# Editing a minibinder against a GIY-YIG domain-containing protein

Our target was a GIY-YIG domain-containing protein from Alphaproteobacteria.

Target sequence: MLVFSRQPRGRNRSNLDLSQLQRRGQNFVYIIGSNDGGIWRSYVGWTIDLEARLDAHNTGKGAKSTRGRHWQLLYAEKHPTRGEAMSREWHLKRDRIFRKAVLPT

Starting binder: GLRVYDEEITVEELEDGSVEIIVTADVPPDLTLNAFVRYESGKVKKVTMRPNAPYVLPPNPLDRVTEVHATLFVFD

Co-folded model of the target and the binder:
């Protein structure tokens, strides 16, 4: 069992038992890219299974906007919670400068 | 399959104002990675570097480094 050794600041209590806050999976925020005719497109998402999600995008089972294209993984981050991953995804979707920076040159 | 590595990123401003980045990870020694350096202006610079070795950015007193992001994955 992985024991979390660092407590968040703020409302920590001295008797808190962290053994019940077990991780159930991995939370990824990712950027995939597709080059069609020399023009790059990117897509930002989150998932608990990066490889399965990439395959879904490449077989037309991912998102409406990703259908019909070949996608490659350009960037990924791990987050300990779903809430953190979803929050990061929201910001990353809107980060045009970062999304351009991850594209291959 | 896809392998995503755990990493630790350290960023330190040196005495001359340069910025040292080290991405620490238990990875194969021949792996390279991309790091993405964000500045106060919002600009992002992609750098290619090696894990477990310093990468040094020159001083930029008018537009300082605020964040460093890195990704460490490989298909095997």
């Amino acid at each position: 069992m992985l024991v979390f050794s660092r407590q968040p600041r703020g409302r920590n209590r001295s008797n808190l038992d962290l053994s019940q806050l077990q991780r159930r999976g991995q939370n990824f925020v990712y950027i995939i890219g597709s080059n069609d005719g020399g023009i790059w497109r990117s897509y930002v998402g989150w998932t608990i299974d990066l490889e399965a999600r990439l395959d879904a995008h490449n077989t037309g089972k991912g998102a409406k906007s990703t259908r019909g294209r070949h996608w490659q993984l350009l960037y990924a981050e791990k987050h300990p919670t779903r809430g953190e991953a979803m929050s990061r995804e929201w910001h990353l979707k809107r980060d045009r400068i970062f999304r351009k920076a991850v594209l291959p040159t | 399959g896809l392998r995503v590595y755990d990493e630790e990123i350290t960023v330190e401003e040196l005495e001359d104002g340069s910025v040292e980045i080290i991405v620490t990870a238990d990875v194969p020694p021949d792996l390279t990675l991309n790091a993405f350096v964000r500045y106060e202006s919002g600009k992002v610079k992609k750098v290619t570097m090696r894990p477990n070795a310093p990468y040094v950015l020159p001083p930029n007193p008018l537009d300082r480094v605020t964040e460093v992001h890195a990704t460490l994955f490989v298909f095997d």

However plausible they seem, the structures and binding effects that follow were all computed, not measured.

## Step 1

Changing the binder's A to K at position 70 and F to W at position 73 was expected to weaken the complex. Both sites lay on strand 7. Position 70 only grazed the target either way, but F73 had rested against the target's L73 and L74, and tryptophan lost that grip as the binder moved. Perhaps the double ring was too bulky.

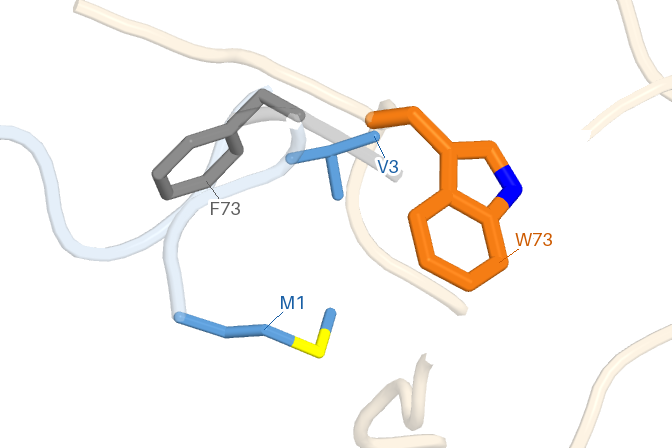
F to W at position 73 near target M1 and V3, with the old binder overlaid on the new pose, the old side chain gray, the new orange and target residues blue. The close-ups each come from a single predicted structure, whose polar contacts are dashed; a bond that most other predictions lack is treated as absent in the text.

## Step 2

We checked R to N at position 38 and F to Y at position 75 in silico, and they looked like a large downgrade. On strand 4, the short, neutral asparagine lost arginine's salt bridge to target D95. Tyrosine still touched target L54, but traded nonpolar contact with target L73 for a hydrogen bond to its backbone. Either change could have been costly.

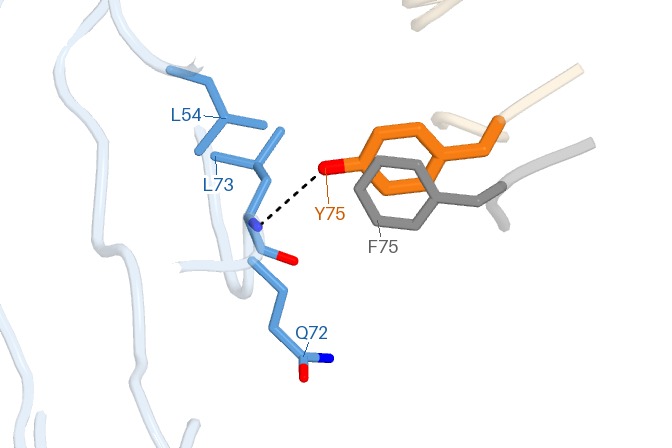
F to Y at position 75, beside target L54, Q72 and L73.

## Step 3

With E to D at position 15, K to R at position 46 and A to E at position 53, the binder's predicted hold stayed about the same. Loop positions 15 and 53 remained clear of the target. On strand 5, arginine gave up lysine's packing against target V102 but hydrogen-bonded to the backbone of target A101 through L103, possibly an even trade. We kept the starting sequence.

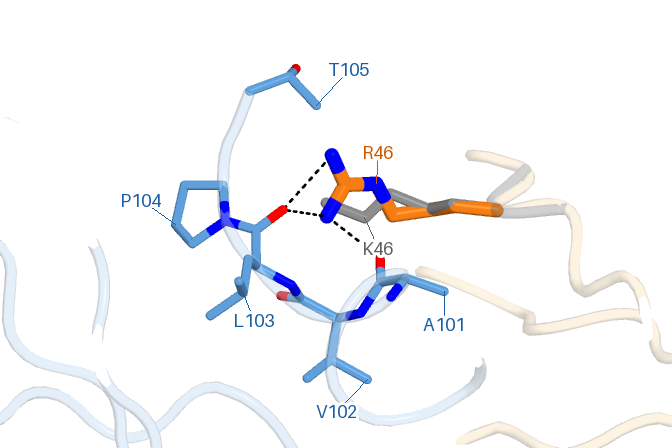
K to R at position 46 near target A101 through T105, with the old binder overlaid on the new pose.

## Step 4

After E to L at position 8, V to A at position 11 and L to Q at position 14, the binder was predicted to bind more readily. None of these strand 2 sites had engaged the target, and only A11 now brushed it, at V3 and F4. Nearby, binder E13 gained contact with target F4 and a salt bridge to target R6, so the benefit may have been indirect. All three edits went into the new parent sequence.

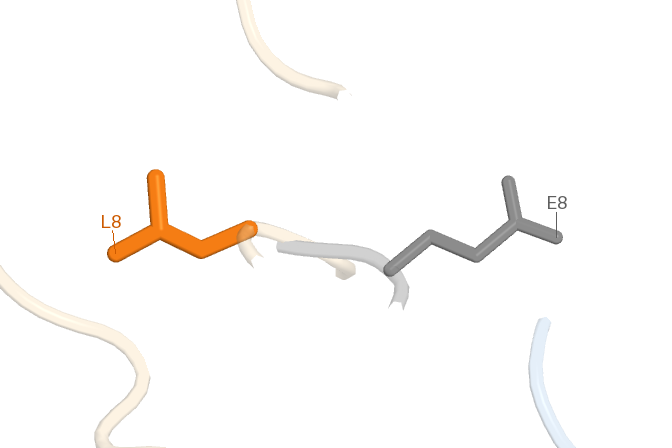
E to L at position 8, with the old binder overlaid on the new pose and no target residue close enough to draw.

## Step 5

We tried L to F at position 2 and L to V at position 72, and modelled binding dropped. On strand 1, phenylalanine added target L50 and L54 to existing contacts with target E51 and L73. But binder L72 had touched target F28 and A76 through K78, with a backbone hydrogen bond to A76, and the shorter valine kept none of this. That loss plausibly outweighed the gain.

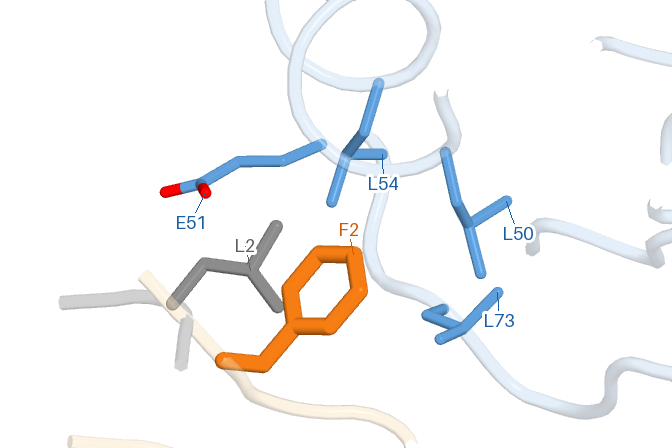
L to F at position 2, among target L50, E51, L54 and L73.

## Step 6

Against the parent sequence, Y to F at position 5, E to K at position 13 and F to I at position 36 likely lost on binding. Loop position 5 hardly touched the target. Lysine reversed the charge that had paired with target R6, and that bridge vanished. On strand 4, isoleucine kept target F98 and V102 but missed Y75 and A101, covering less of this hydrophobic patch than the ring had.

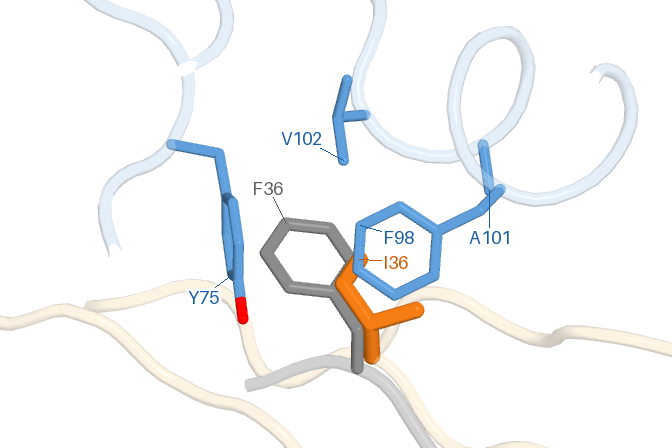
F to I at position 36, facing target Y75, F98, A101 and V102.

## Step 7

Together, E to Y at position 13 and F to H at position 73 were expected to weaken the complex greatly. Tyrosine lost glutamate's contacts with target F4 and R6. Histidine, smaller and more polar than phenylalanine, left target L73 through A76 as the binder repositioned. Two separate footholds went at once, so we could not divide the blame.

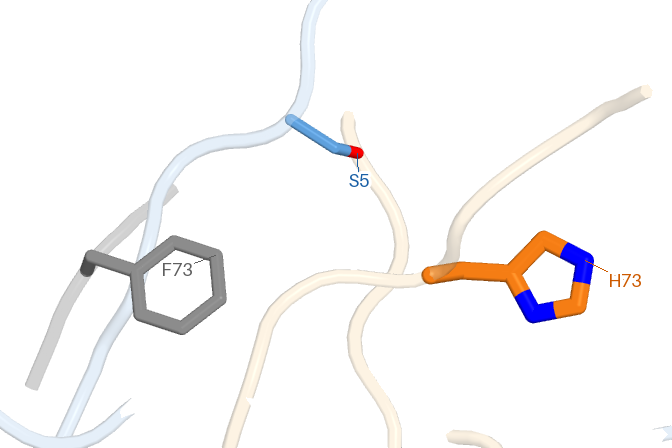
F to H at position 73 near target S5, with the old binder overlaid on the new pose.

## Step 8

In silico, R to L at position 64 with F to W at position 73 looked like a downgrade. Leucine removed a positive loop charge near target R6 and R9, which should ease repulsion, and still touched R6. Tryptophan, however, kept only target L73 and L74, giving up Y75 and A76. Again, the larger ring seemed a poorer fit.

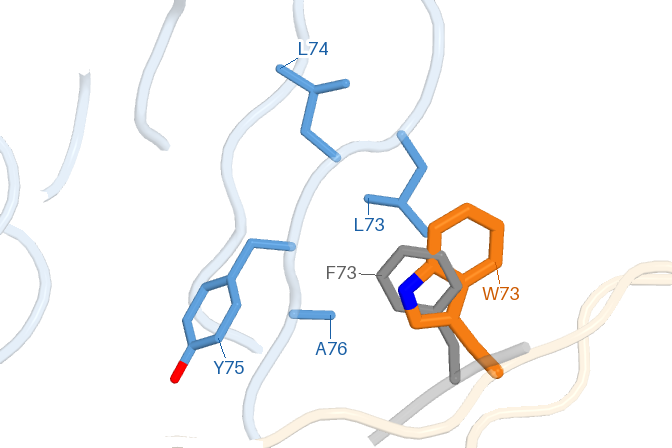
F to W at position 73, alongside target L73 through A76.

## Step 9

With V to A at position 68 and F to W at position 73, the predicted hold loosened sharply. On strand 7, V68 had met target V3 and F4 through both packing and backbone hydrogen bonds; alanine, smaller and less suited to strands, only skimmed that region. Tryptophan again lost target Y75 and A76. It had now appeared in three weaker designs, though never alone.

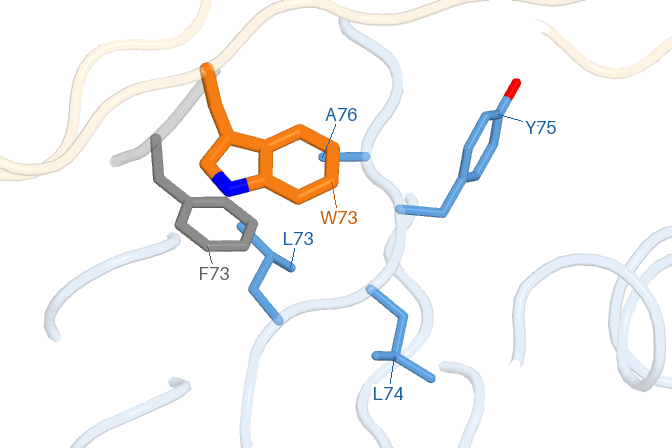
F to W at position 73, shown with target L73, L74, Y75 and A76.

## Step 10

Carrying L to K at position 2, E to A at position 40 and E to D at position 67, the binder was predicted to bind far less readily. Lysine lost leucine's close fit against target E51 and L73; the nearby acid apparently did not compensate for putting charge in a largely nonpolar site. The shorter D67 lost contact with target L2, while loop position 40 stayed outside the interface.

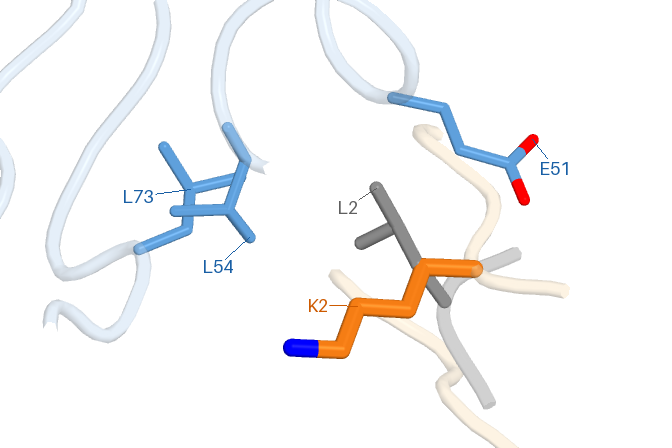
L to K at position 2, near target E51, L54 and L73.

## Step 11

We tried V to M at position 4 and T to F at position 10, and modelled binding fell steeply. Methionine kept valine's contacts with target F28 and L50 and added K78, while position 10 lost only a faint touch on target V3. These local changes explained little, although the binder also moved and its E13 lost the bridge to target R6.

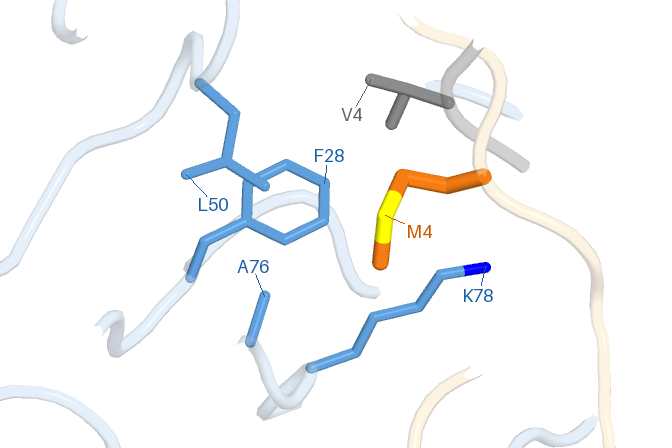
V to M at position 4, among target F28, L50, A76 and K78.

## Step 12

Against the parent sequence, E to L at position 7 and E to Q at position 13 likely won on binding. Position 7, previously unengaged, formed a backbone hydrogen bond with target R23. Position 13 exchanged target F4 and R6 for a backbone bond with target D17. Strand 2 now ran along a target strand, and removing two negative charges, one near D17, may have favored that arrangement. Both edits joined the parent sequence.

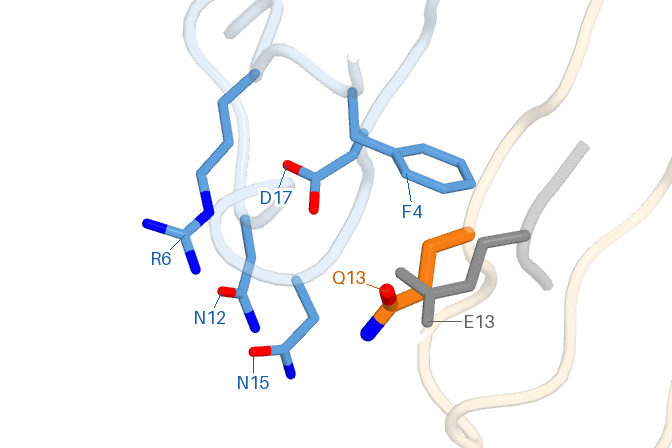
E to Q at position 13, with target F4, R6, N12, N15 and D17.

## Step 13

The combination of L to P at position 8, E to L at position 15 and K to I at position 46 was expected to weaken the complex. Position 8 lost its contact with target Q22, and proline, lacking a backbone NH, may have disturbed the paired strand. Position 15 lost only glancing contacts, and isoleucine settled against target A101.

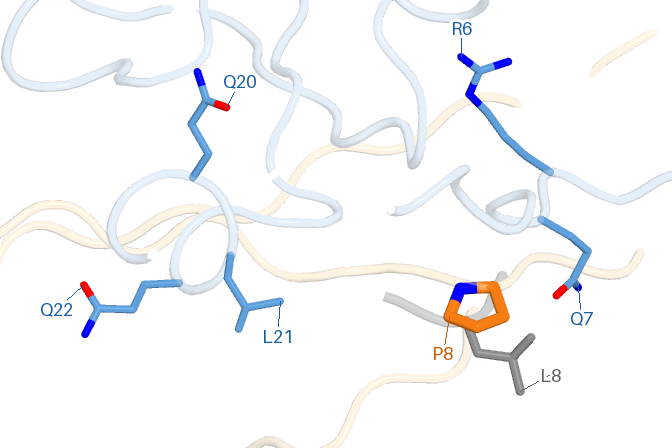
L to P at position 8, with target R6, Q7 and Q20 through Q22.

## Step 14

Checked in silico, I to V at position 9 with F to G at position 36 looked like a downgrade. Binder I9 had both touched target L21 and hydrogen-bonded to its backbone; valine met target M1 instead. Glycine, having no side chain, all but abandoned the target's Y75, F98, A101 and V102. Either loss could account for the result.

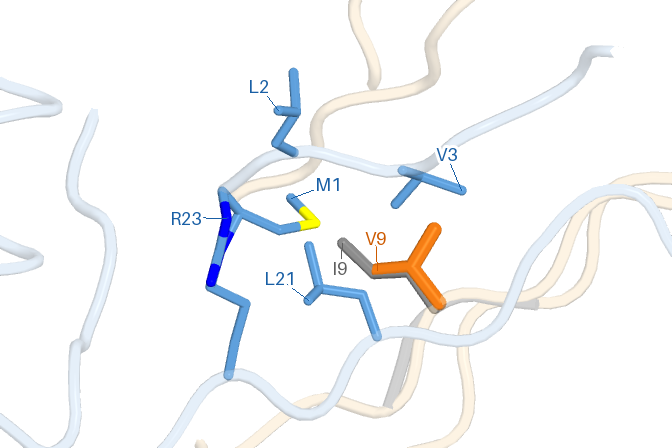
I to V at position 9, near target M1, L2, V3, L21 and R23.

## Step 15

With K to V at position 46 and T to R at position 71, the predicted hold became much looser. Valine replaced lysine's faint contacts with a firmer one to target A101. Arginine still touched target Y75, but replaced threonine's hydrogen bond to the target's A76 backbone with bonds to L74 and V102. The binder shifted, perhaps because this central site could not easily house such a long side chain.

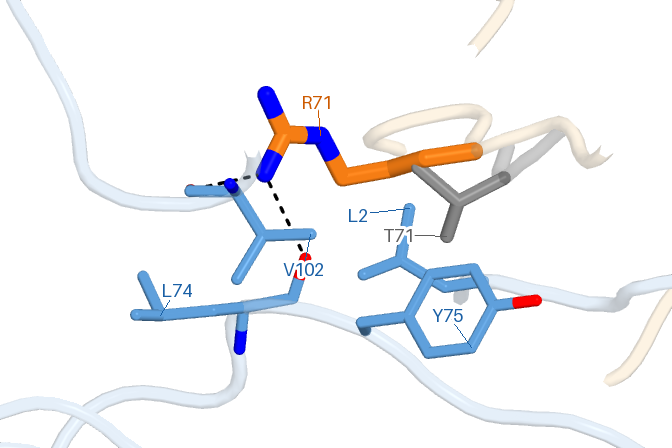
T to R at position 71 near target L2, L74, Y75 and V102, with the old binder overlaid on the new pose.

## Step 16

Given L to I at position 8 and E to I at position 67, the binder was predicted to bind about as before. Position 8 switched from target Q22 to Q20, and I67 found a nonpolar partner in target L21. Meanwhile, binder Q13 lost its bond to target D17, so gains and losses may have cancelled. Neither edit was kept.

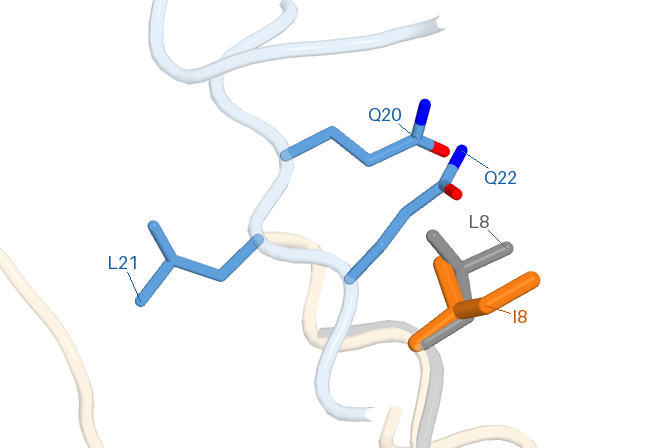
L to I at position 8, beside target Q20, L21 and Q22.

## Step 17

We tried Y to F at position 5 and L to V at position 8, and modelled binding held steady. Either ring only brushed target R23 and K78, suggesting that the hydroxyl mattered little. Valine, like isoleucine a good strand former, moved from target Q22 to Q20. The parent sequence stood.

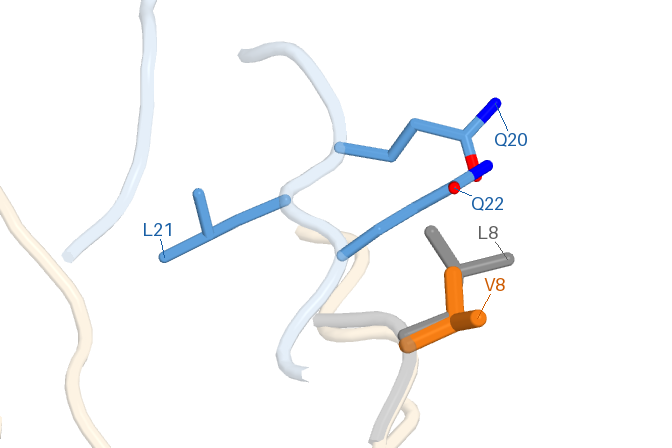
L to V at position 8, next to target Q20 through Q22.

## Step 18

Against the parent sequence, Q to E at position 13 and H to N at position 69 likely tied on binding. Glutamate lost the backbone bond to target D17. On strand 7, asparagine replaced histidine's contact with target F98 and hydrogen bond to R88 with a bond to target R23. Neither original residue appeared indispensable, but we retained both.

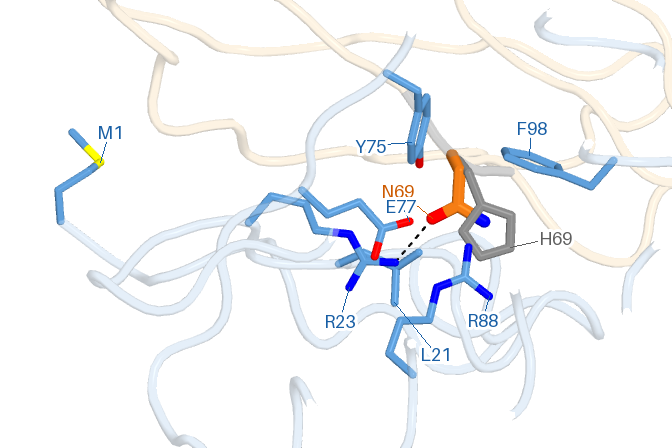
H to N at position 69, with target R23, Y75, R88 and F98 among its surroundings.

## What the target wanted

The best design came from step 12 and included the edits of step 4. It was predicted to bind far better than the start, with a confidently modelled interface.

Final binder: GLRVYDLLITAEQQEDGSVEIIVTADVPPDLTLNAFVRYESGKVKKVTMRPNAPYVLPPNPLDRVTEVHATLFVFD

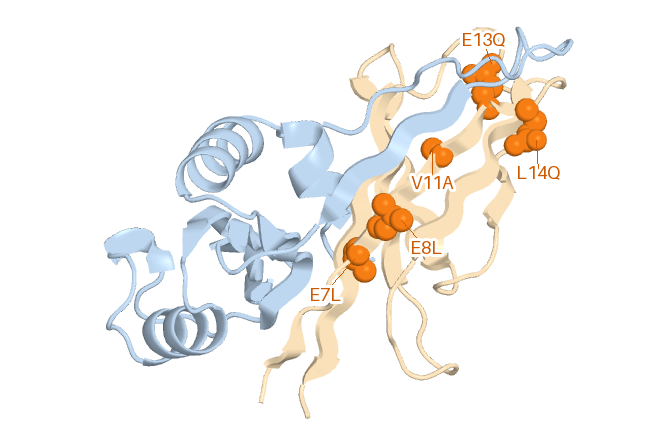
The final complex, with the target pale blue, the binder pale orange and side chains differing from the start as orange spheres.

Because edits always came in groups, our lessons about single positions remained inferences. The predictions favored a binder whose strand 2 paired with the target's D17 through R23, using backbone bonds from binder positions 7, 9, 11 and 13. Leucine, isoleucine and valine all served at position 8, whereas proline looked best avoided.

They also favored well-fitted hydrophobic side chains: binder L2 against target L50 and L73, V4 against target F28, and F36 and V44 against the target helix bearing F98 and A101. On the binder's strand 7, they favored V68, L72, a compact polar T71 by target Y75 and A76, F73 against target L73 through Y75, and F75 against target L54. Salt bridges from binder D6 to target K78 and binder R38 to target D95 completed the interface, while position 69 accepted either histidine or asparagine.

The predictions argued against shrinking F36, V68 or L72, putting tryptophan or histidine at position 73, placing lysine at 2 or arginine at 71, and giving up the charge at 38.